The target is a bacterial glycosyltransferase 2-like domain-containing protein, possibly represented here by a single domain.

Target sequence: MNNFELATIIVNNYNYGRFLPEAIDSALNQTYRNTEVIVVDDGSTDGSPEIIASYGDRIVPVLKQNGGQNSALNAGFSPSRGDVILFLDSDDVLLPTAVEAALEAFAEPDVVKVLTCHLVMRTLAGS

Starting minibinder, 65 residues: MRITLRIDEDGNYIVRIEDERGVRREFFVAGNRRFALVLPGGYLLVFWEDPDSSDREIRARIVPQ

The two are predicted to dock like this:
């Protein structure tokens, strides 16, 4: 497994400051080391901007006016430099191997091809 | 959970995620990179457009983290 590819992790946040440090820390602590972490704040009114600032140059902050999740994800995508883009909600966390697992999945030669992606996956959430 | 992926006429990926609770996420991304989305249960949805394919094939997988 090569460390030549840059992986961008985009953390999107709106008023989840109580969960945000855990999400950011999970992105910073990946086993795959060639990463950048972009944290998008979608106009939070809690302590989120101060939390983001406390990370200094370990992350790339993107502070914007509230425009909803799609606006926040695209705001993080615009400055991203990675060959691989991973999206993380601020109320969730990554396992330490998440980026490594994604890179391995991209490298597999037997990946199913889909010309038009109307994949209806079976229900994963529920009972 | 239902996950649908499509490419619009401008080449942007449109990702739609819907679960049994009715929570829906829908967003646009540029279709020139490789992507991963975090799914419930410790999984990732990984997807990309095959850059070497003349047929604009989308490759997608669900993998554990």
């Amino acid at each position: 497994m090569n460390n030549f590819e840059l992986a961008t992790i985009i953390v999107n946040n709106y008023n989840y400051g109580r969960f945000l440090p855990e999400a950011i820390d999970s992105a910073l602590n990946q086993t795959y080391r060639n990463t950048e972490v972009i944290v998008v704040d979608d106009g939070s009114t809690d302590g989120s901007p101060e939390i983001i600032a406390s990370y200094g140059d370990r992350i790339v902050p993107v502070l914007k006016q509230n425009g909803g999740q799609n606006s926040a994800l695209n705001a993080g995508f615009s400055p991203s430099r990675g060959d691989v883009i991973l999206f993380l909600d601020s109320d969730d966390v990554l396992l330490p191997t998440a980026v490594e697992a994604a890179l391995e999945a991209f490298a597999e030669p037997d990946v199913v091809k889909v010309l038009t992606c109307h994949l209806v996956m079976r229900t994963l959430a529920g009972s | 959970m239902r996950i649908t992926l499509r490419i619009d006429e401008d080449g942007n990926y449109i990702v739609r995620i819907e679960d049994e609770r009715g929570v829906r996420r829908e967003f646009f991304v540029a279709g020139n990179r490789r992507f991963a989305l975090v799914l419930p249960g410790g999984y990732l949805l990984v997807f990309w457009e095959d850059p070497d394919s003349s047929d604009r094939e989308i490759r997608a997988r669900i993998v554990p983290q």

The site spans a helical stretch from Gln69 to Phe77, a strand from Val84 to Asp89, a helical face from Ala98 to Phe106, and the segment from Val112 to Met121, along with adjoining loops. All structures and effects on binding are computed estimates, untested by experiment. Each variant is compared with the reference, the best design up to that point.

## Variant 1: Leu44→Val

The Leu44→Val variant is predicted to bind about as well as the starting design. Leucine, in binder strand 5, rests against the target's Ala98 and Ala102, while the shorter valine makes no steady contact. Binder Arg61 gains contacts with the target's Ala105 and the Asp110 backbone, which may compensate. The reference keeps leucine.

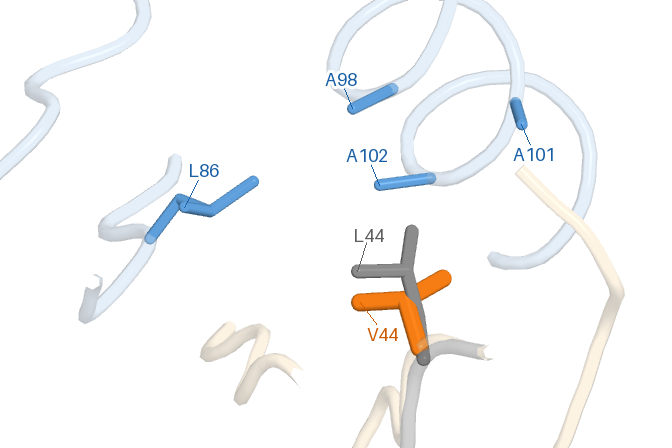
Leu44→Val near target Ala98 and Ala102, with the old side chain in gray, the new one in orange and target residues in blue. The close-ups each come from a single predicted structure, whose polar contacts are dashed; a bond that most other predictions lack is treated as absent in the text.

## Variant 2: Phe35→Asp

Relative to the reference, Phe35→Asp is expected to bind far worse. The ring, on binder strand 4, lies against the target's Phe77, Ile85 and Phe87. With aspartate, no reliable bound arrangement emerges, plausibly because a small charged group is costly to bury in this hydrophobic patch. Phenylalanine stays.

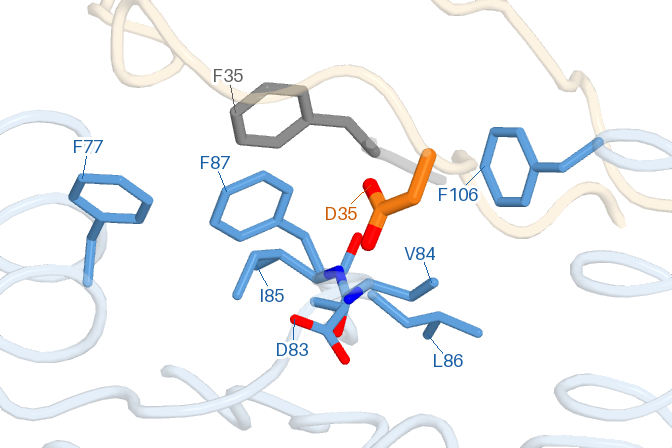
Phe35→Asp, overlaid on the earlier pose, near target Phe77, Ile85 and Phe87.

## Variant 3: Phe27→Arg

The modeled consequence of Phe27→Arg is a gain in binding. Phenylalanine, in binder strand 3, contacts the target's Asn70, Leu73 and Phe87, whereas arginine makes a backbone hydrogen bond to Asn70.

Its neighbors take on new roles. Binder Glu26 now meets Leu73, Phe28 gives up a hydrogen bond to Asn74 and meets Phe87, and Arg24 replaces Arg25 in the salt bridge to target Asp89. The gain may come from this resettling of the strand more than from arginine's own contact. The variant becomes the reference.

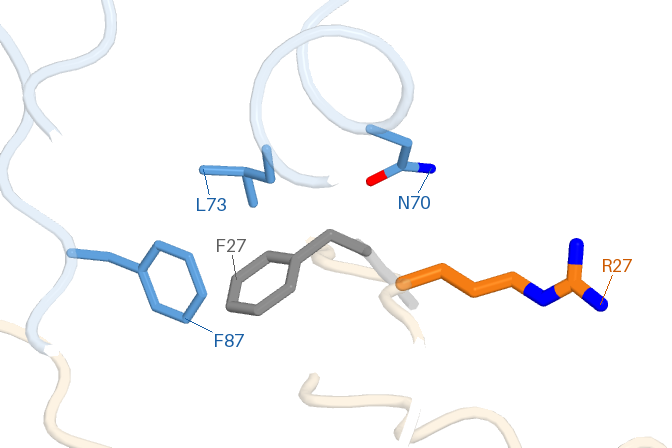
Phe27→Arg beside target Asn70, Leu73 and Phe87.

## Variant 4: Tyr43→Phe

Where Tyr43→Phe is made, predicted affinity is preserved. The ring, in binder strand 5, trades contact with target Leu124 for contact with Met121. Both partners are hydrophobic, and the hydroxyl appears to matter little. The edit is not carried forward.

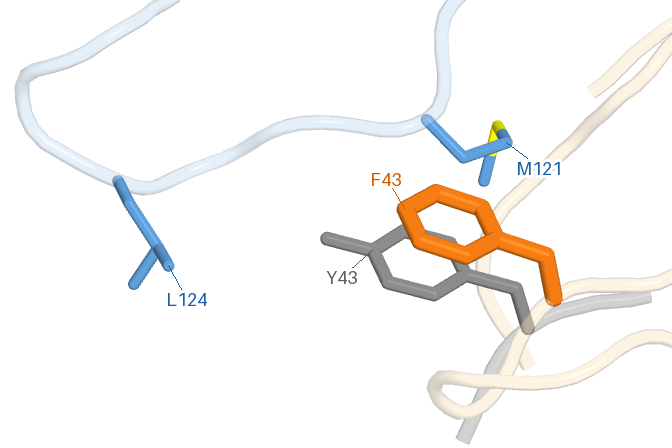
Tyr43→Phe with target Met121 and Leu124.

## Variant 5: Trp48→Asn

Trp48→Asn gives much weaker computed binding. Tryptophan reaches from binder strand 5 to the target's Phe106, but asparagine finds no lasting partner, and binder Ala36 also loses target Leu86. New contacts elsewhere, including a salt bridge from binder Arg21 to target Asp91, do not make up the difference. The broad aromatic surface is probably what is missed, and Trp48 remains.

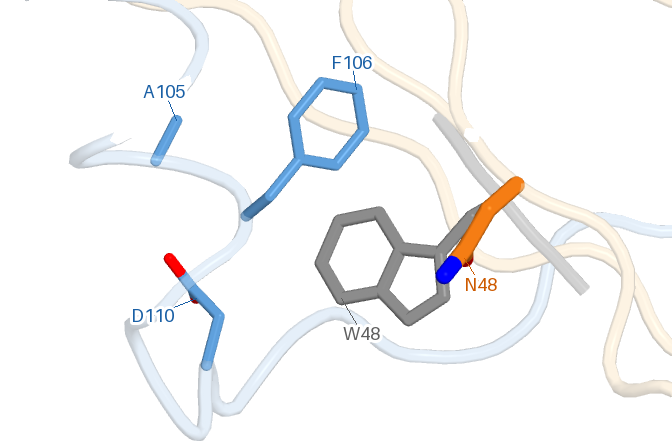
Trp48→Asn near target Ala105, Phe106 and Asp110.

## Variant 6: Met1→Val

For Met1→Val, predicted binding is down. At the start of binder strand 1, methionine both touches target Met121 and pairs with its backbone. Valine touches Met121 and Leu124, and binder Arg27 gains a backbone hydrogen bond to target Asn74, but the pairing with Met121 is gone. That loss may explain the decline, and the reference is unchanged.

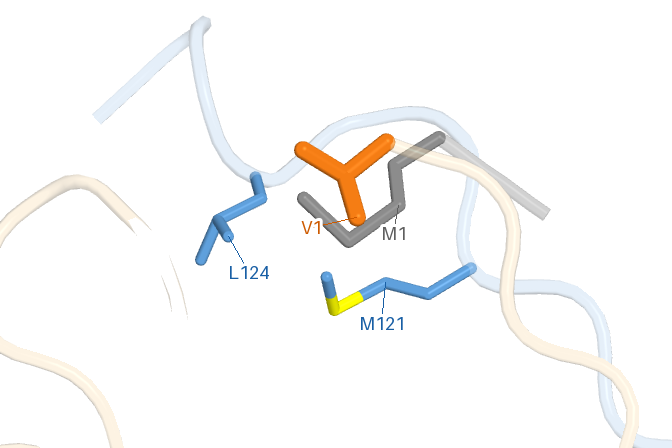
Met1→Val beside target Met121 and Leu124.

## Variant 7: Val38→Tyr

The Val38→Tyr variant is expected to bind far worse. Valine, in binder strand 4, only grazes the target's Leu86, Phe87, Leu88, Asp92 and Leu94. Tyrosine presses against Leu88 and Asp92 and forms a backbone hydrogen bond with Phe87, and further contacts appear elsewhere. These additions do not explain the drop, though the large ring may strain the fit. Valine is retained.

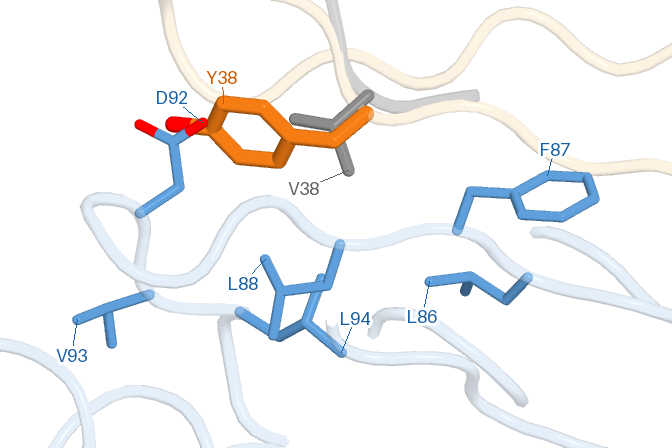
Val38→Tyr among target Leu86, Phe87, Leu88, Asp92 and Leu94.

## Variant 8: Arg33→Phe

Against the reference, Arg33→Phe has far poorer predicted binding. This binder loop arginine lies along the target's Phe77, Asp83 and Ile85, and hydrogen bonds to the Ser80 side chain and the backbones of Ser80 and Gly82. With phenylalanine, the complex cannot be placed with confidence. A ring offers hydrophobic surface but none of arginine's hydrogen bond donors, a likely reason for the loss. Arg33 stays.

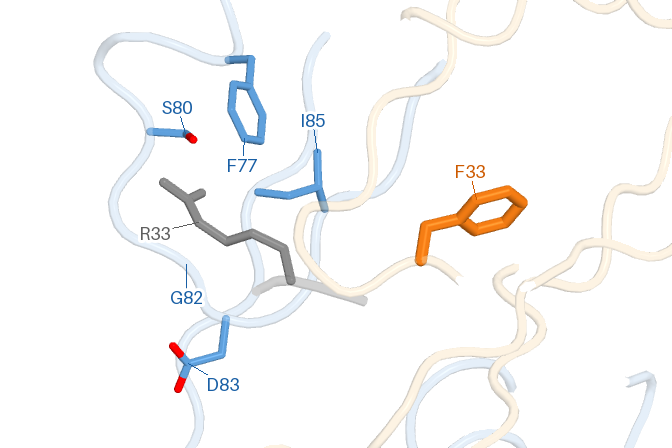
Arg33→Phe, superimposed on the earlier pose, with target Phe77, Ser80, Gly82, Asp83 and Ile85.

## Variant 9: Phe28→Thr

The computed effect of Phe28→Thr is a loss of binding. The ring on binder strand 3 contacts target Phe87, while threonine merely brushes Asn70 and Leu73. Binder Arg24, Glu26 and Val29 also lose their respective contacts with target Asp89, Leu73 and Asn74. This suggests that Phe28 helps seat the whole strand, and the reference keeps it.

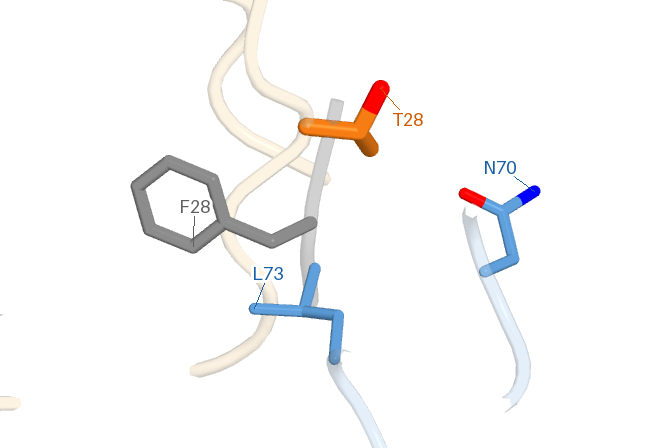
Phe28→Thr near target Asn70 and Leu73, with the old binder overlaid on the new pose.

## Variant 10: Pro64→Val

With Pro64→Val, modeled affinity holds steady. Either residue, at the end of binder strand 6, makes only glancing contact with target Ala101, so the interface seems to ask little of this side chain. Proline remains.

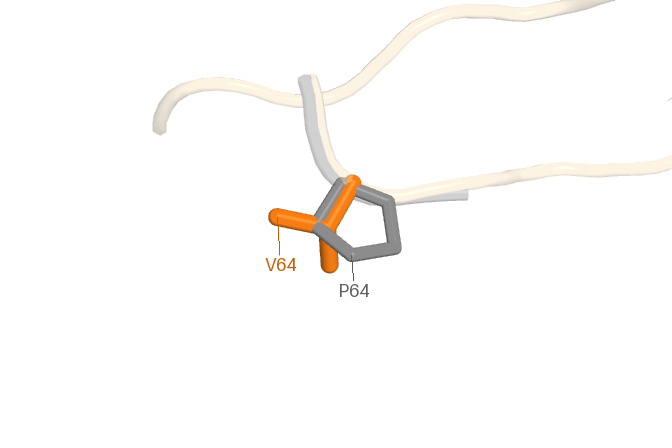
Pro64→Val, with no target residue close enough to be drawn.

## Variant 11: Asp55→Ser

Computed binding is essentially unaltered by Asp55→Ser. Aspartate, in a binder loop, skims target Leu115, and serine has no steady contact. Binder Glu57 loses its salt bridge to target Lys113 while Phe28 gains contact with target Leu73, changes that may be minor or may cancel. The edit is not adopted.

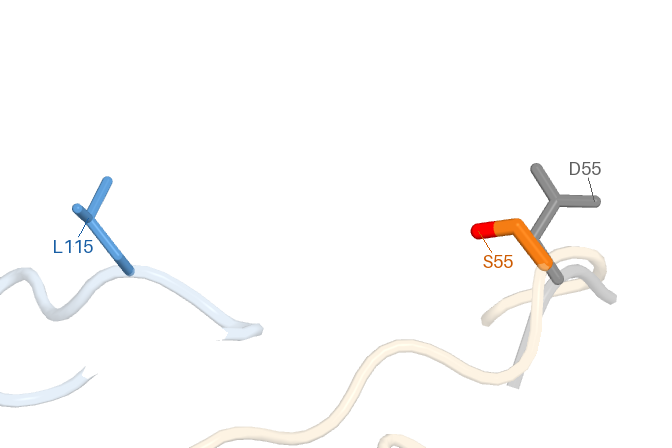
Asp55→Ser near target Leu115.

## Variant 12: Val46→Phe

The prediction for Val46→Phe is that binding falls sharply. Valine, in binder strand 5, fits against Ala102, Ala105 and Phe106 on the target helix. Phenylalanine yields no dependable pose. The alanines let the helix come close, probably leaving too little room for a ring. Val46 stays.

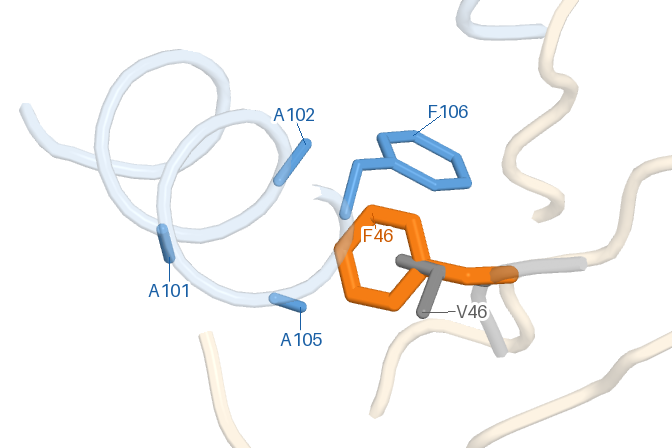
Val46→Phe facing target Ala102, Ala105 and Phe106.

## Variant 13: Gln65→Leu

The Gln65→Leu variant binds far worse in the prediction. The binder's terminal glutamine hydrogen bonds to the backbone of target Leu95, touches Leu95 and Ala98, and makes a backbone hydrogen bond to Thr97. Leucine keeps only the Ala98 contact, and binder Leu44 loses its own contact with that alanine. The amide, which leucine lacks, appears to fasten this end of the binder. Glutamine is kept.

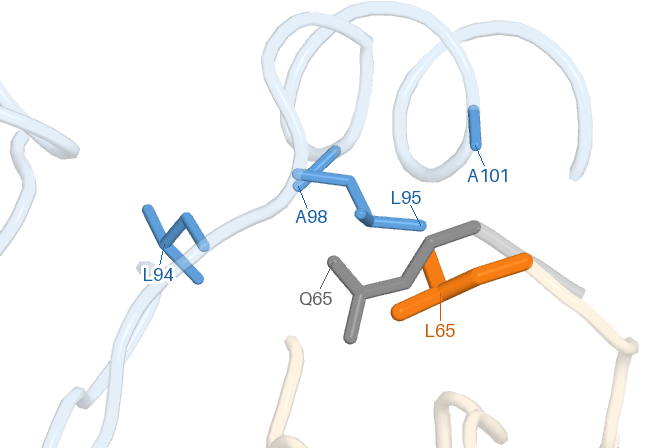
Gln65→Leu beside target Leu95 and Ala98.

## Variant 14: Arg56→Trp

Compared with the reference, Arg56→Trp is expected to bind much less well. The binder loop arginine has only marginal contact with target Leu115, and tryptophan makes none that persists. Binder Ile58 loses its backbone pairing with target Val114, and Val29 its hydrogen bond to target Asn74. The bulky ring may disturb the loop leading into strand 6, so the harm would be indirect. The reference is unchanged.

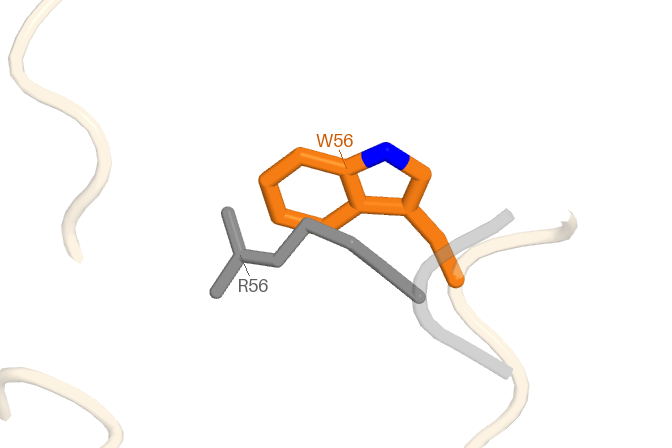
Arg56→Trp, with the old binder overlaid on the new pose and no target residue near enough to draw.

## Variant 15: Glu26→Phe

The predicted result of Glu26→Phe is a gain in binding. Glutamate, in binder strand 3, hydrogen bonds to target Gln69 and touches Leu73. Phenylalanine gives up the hydrogen bond and lies against both residues. A neutral ring probably covers this part of the helix better than a carboxylate, which is costly to pull out of water. This variant is the new reference, carrying Arg27 and Phe26.

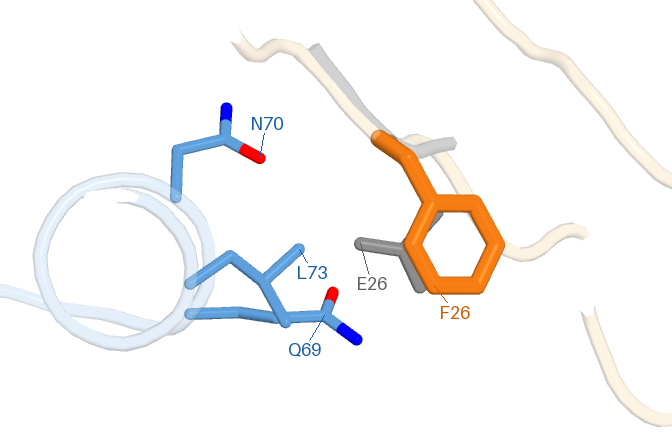
Phe in place of Glu26, the Glu26→Phe edit, against target Gln69 and Leu73.

## Variant 16: Trp48→Ile

Where Trp48→Ile is made, computed affinity drops steeply. Tryptophan here contacts the target's Phe106 and Asp110, and isoleucine holds neither. Binder Val38 gains contacts with target Phe87, Leu88 and Leu94, but Val29 loses Asn74 and Phe77, and Leu44 loses Ala98. Since polar asparagine and hydrophobic isoleucine both fall short, the position seems to need tryptophan's reach and breadth. Trp48 stays.

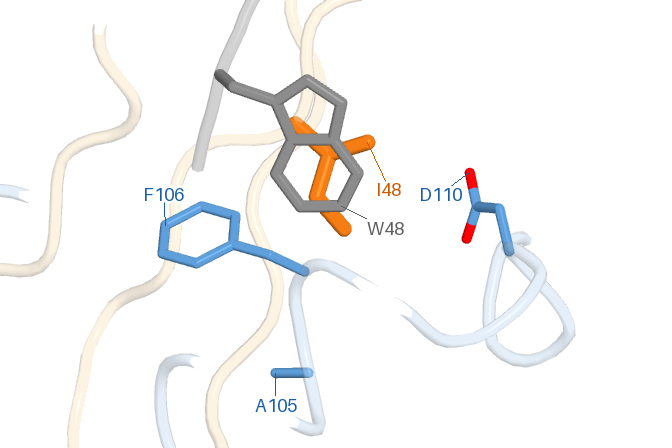
Trp48→Ile near target Ala105, Phe106 and Asp110.

## Variant 17: Ala60→Leu

Ala60→Leu gives tighter computed binding. Alanine, in binder strand 6, scarcely reaches target Val112. Leucine sits against Val112 and Cys117, and its backbone pairs with that of Val112. Binder strand 1 also engages, with Ile3, Leu5 and Arg6 meeting target Leu119, Cys117 and Thr116, respectively.

Binder Val29 loses target Asn74 and Phe77, and Arg33 loses its bond to target Gly82. The larger side chain plausibly fills a gap and steadies this target segment enough to outweigh those losses. The edit is carried forward.

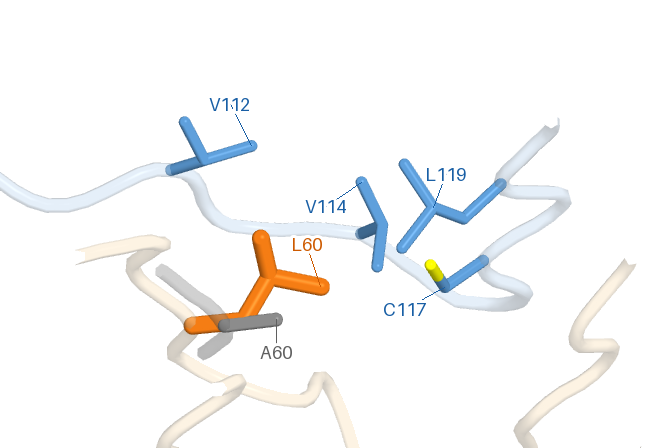
Ala60→Leu with target Val112, Val114, Cys117 and Leu119.

## The resulting design

The best design combines Phe27→Arg, Glu26→Phe and Ala60→Leu. It is predicted to bind far better than the starting design, with a confidently modeled interface.

Final sequence: MRITLRIDEDGNYIVRIEDERGVRRFRFVAGNRRFALVLPGGYLLVFWEDPDSSDREIRLRIVPQ

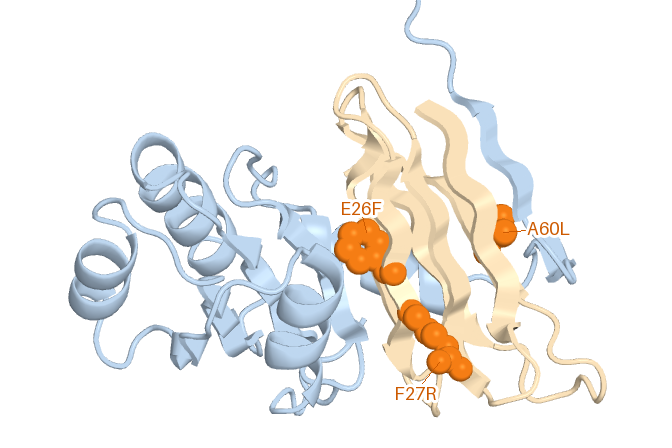
The whole final complex, with the target in pale blue, the binder in pale orange and side chains that differ from the start as orange spheres.

## What this target wants from a binder

The predictions favor backbone pairing supported by well-fitted hydrophobic side chains. Binder strand 4 pairs with target Asp83, Ile85 and Phe87, strand 6 with Val112 and Val114, and strand 1 with Cys117, Leu119 and Met121.

On the binder, they favor aromatic rings at 26, 28 and 35 to cover the target surface around Leu73, Phe77, Ile85 and Phe87, and tryptophan at 48 to reach Phe106. Position 60 suits leucine against Val112 and Cys117, while 38 and 46 do better with compact valine than with the rings tried. Arg33 and Gln65 supply hydrogen bonds to target loops. Arginine is preferred to phenylalanine at 27, apparently through how the strand settles, and methionine to valine at 1. Binder positions 43, 44, 55 and 64 tolerate the modest changes tried.

The predictions argue against a charge at 35, smaller residues at 28 or 48, and purely hydrophobic replacements at 33 or 65. They also disfavor added bulk at 38, 46 and 56, even where it brings new contacts or the original residue hardly meets the target.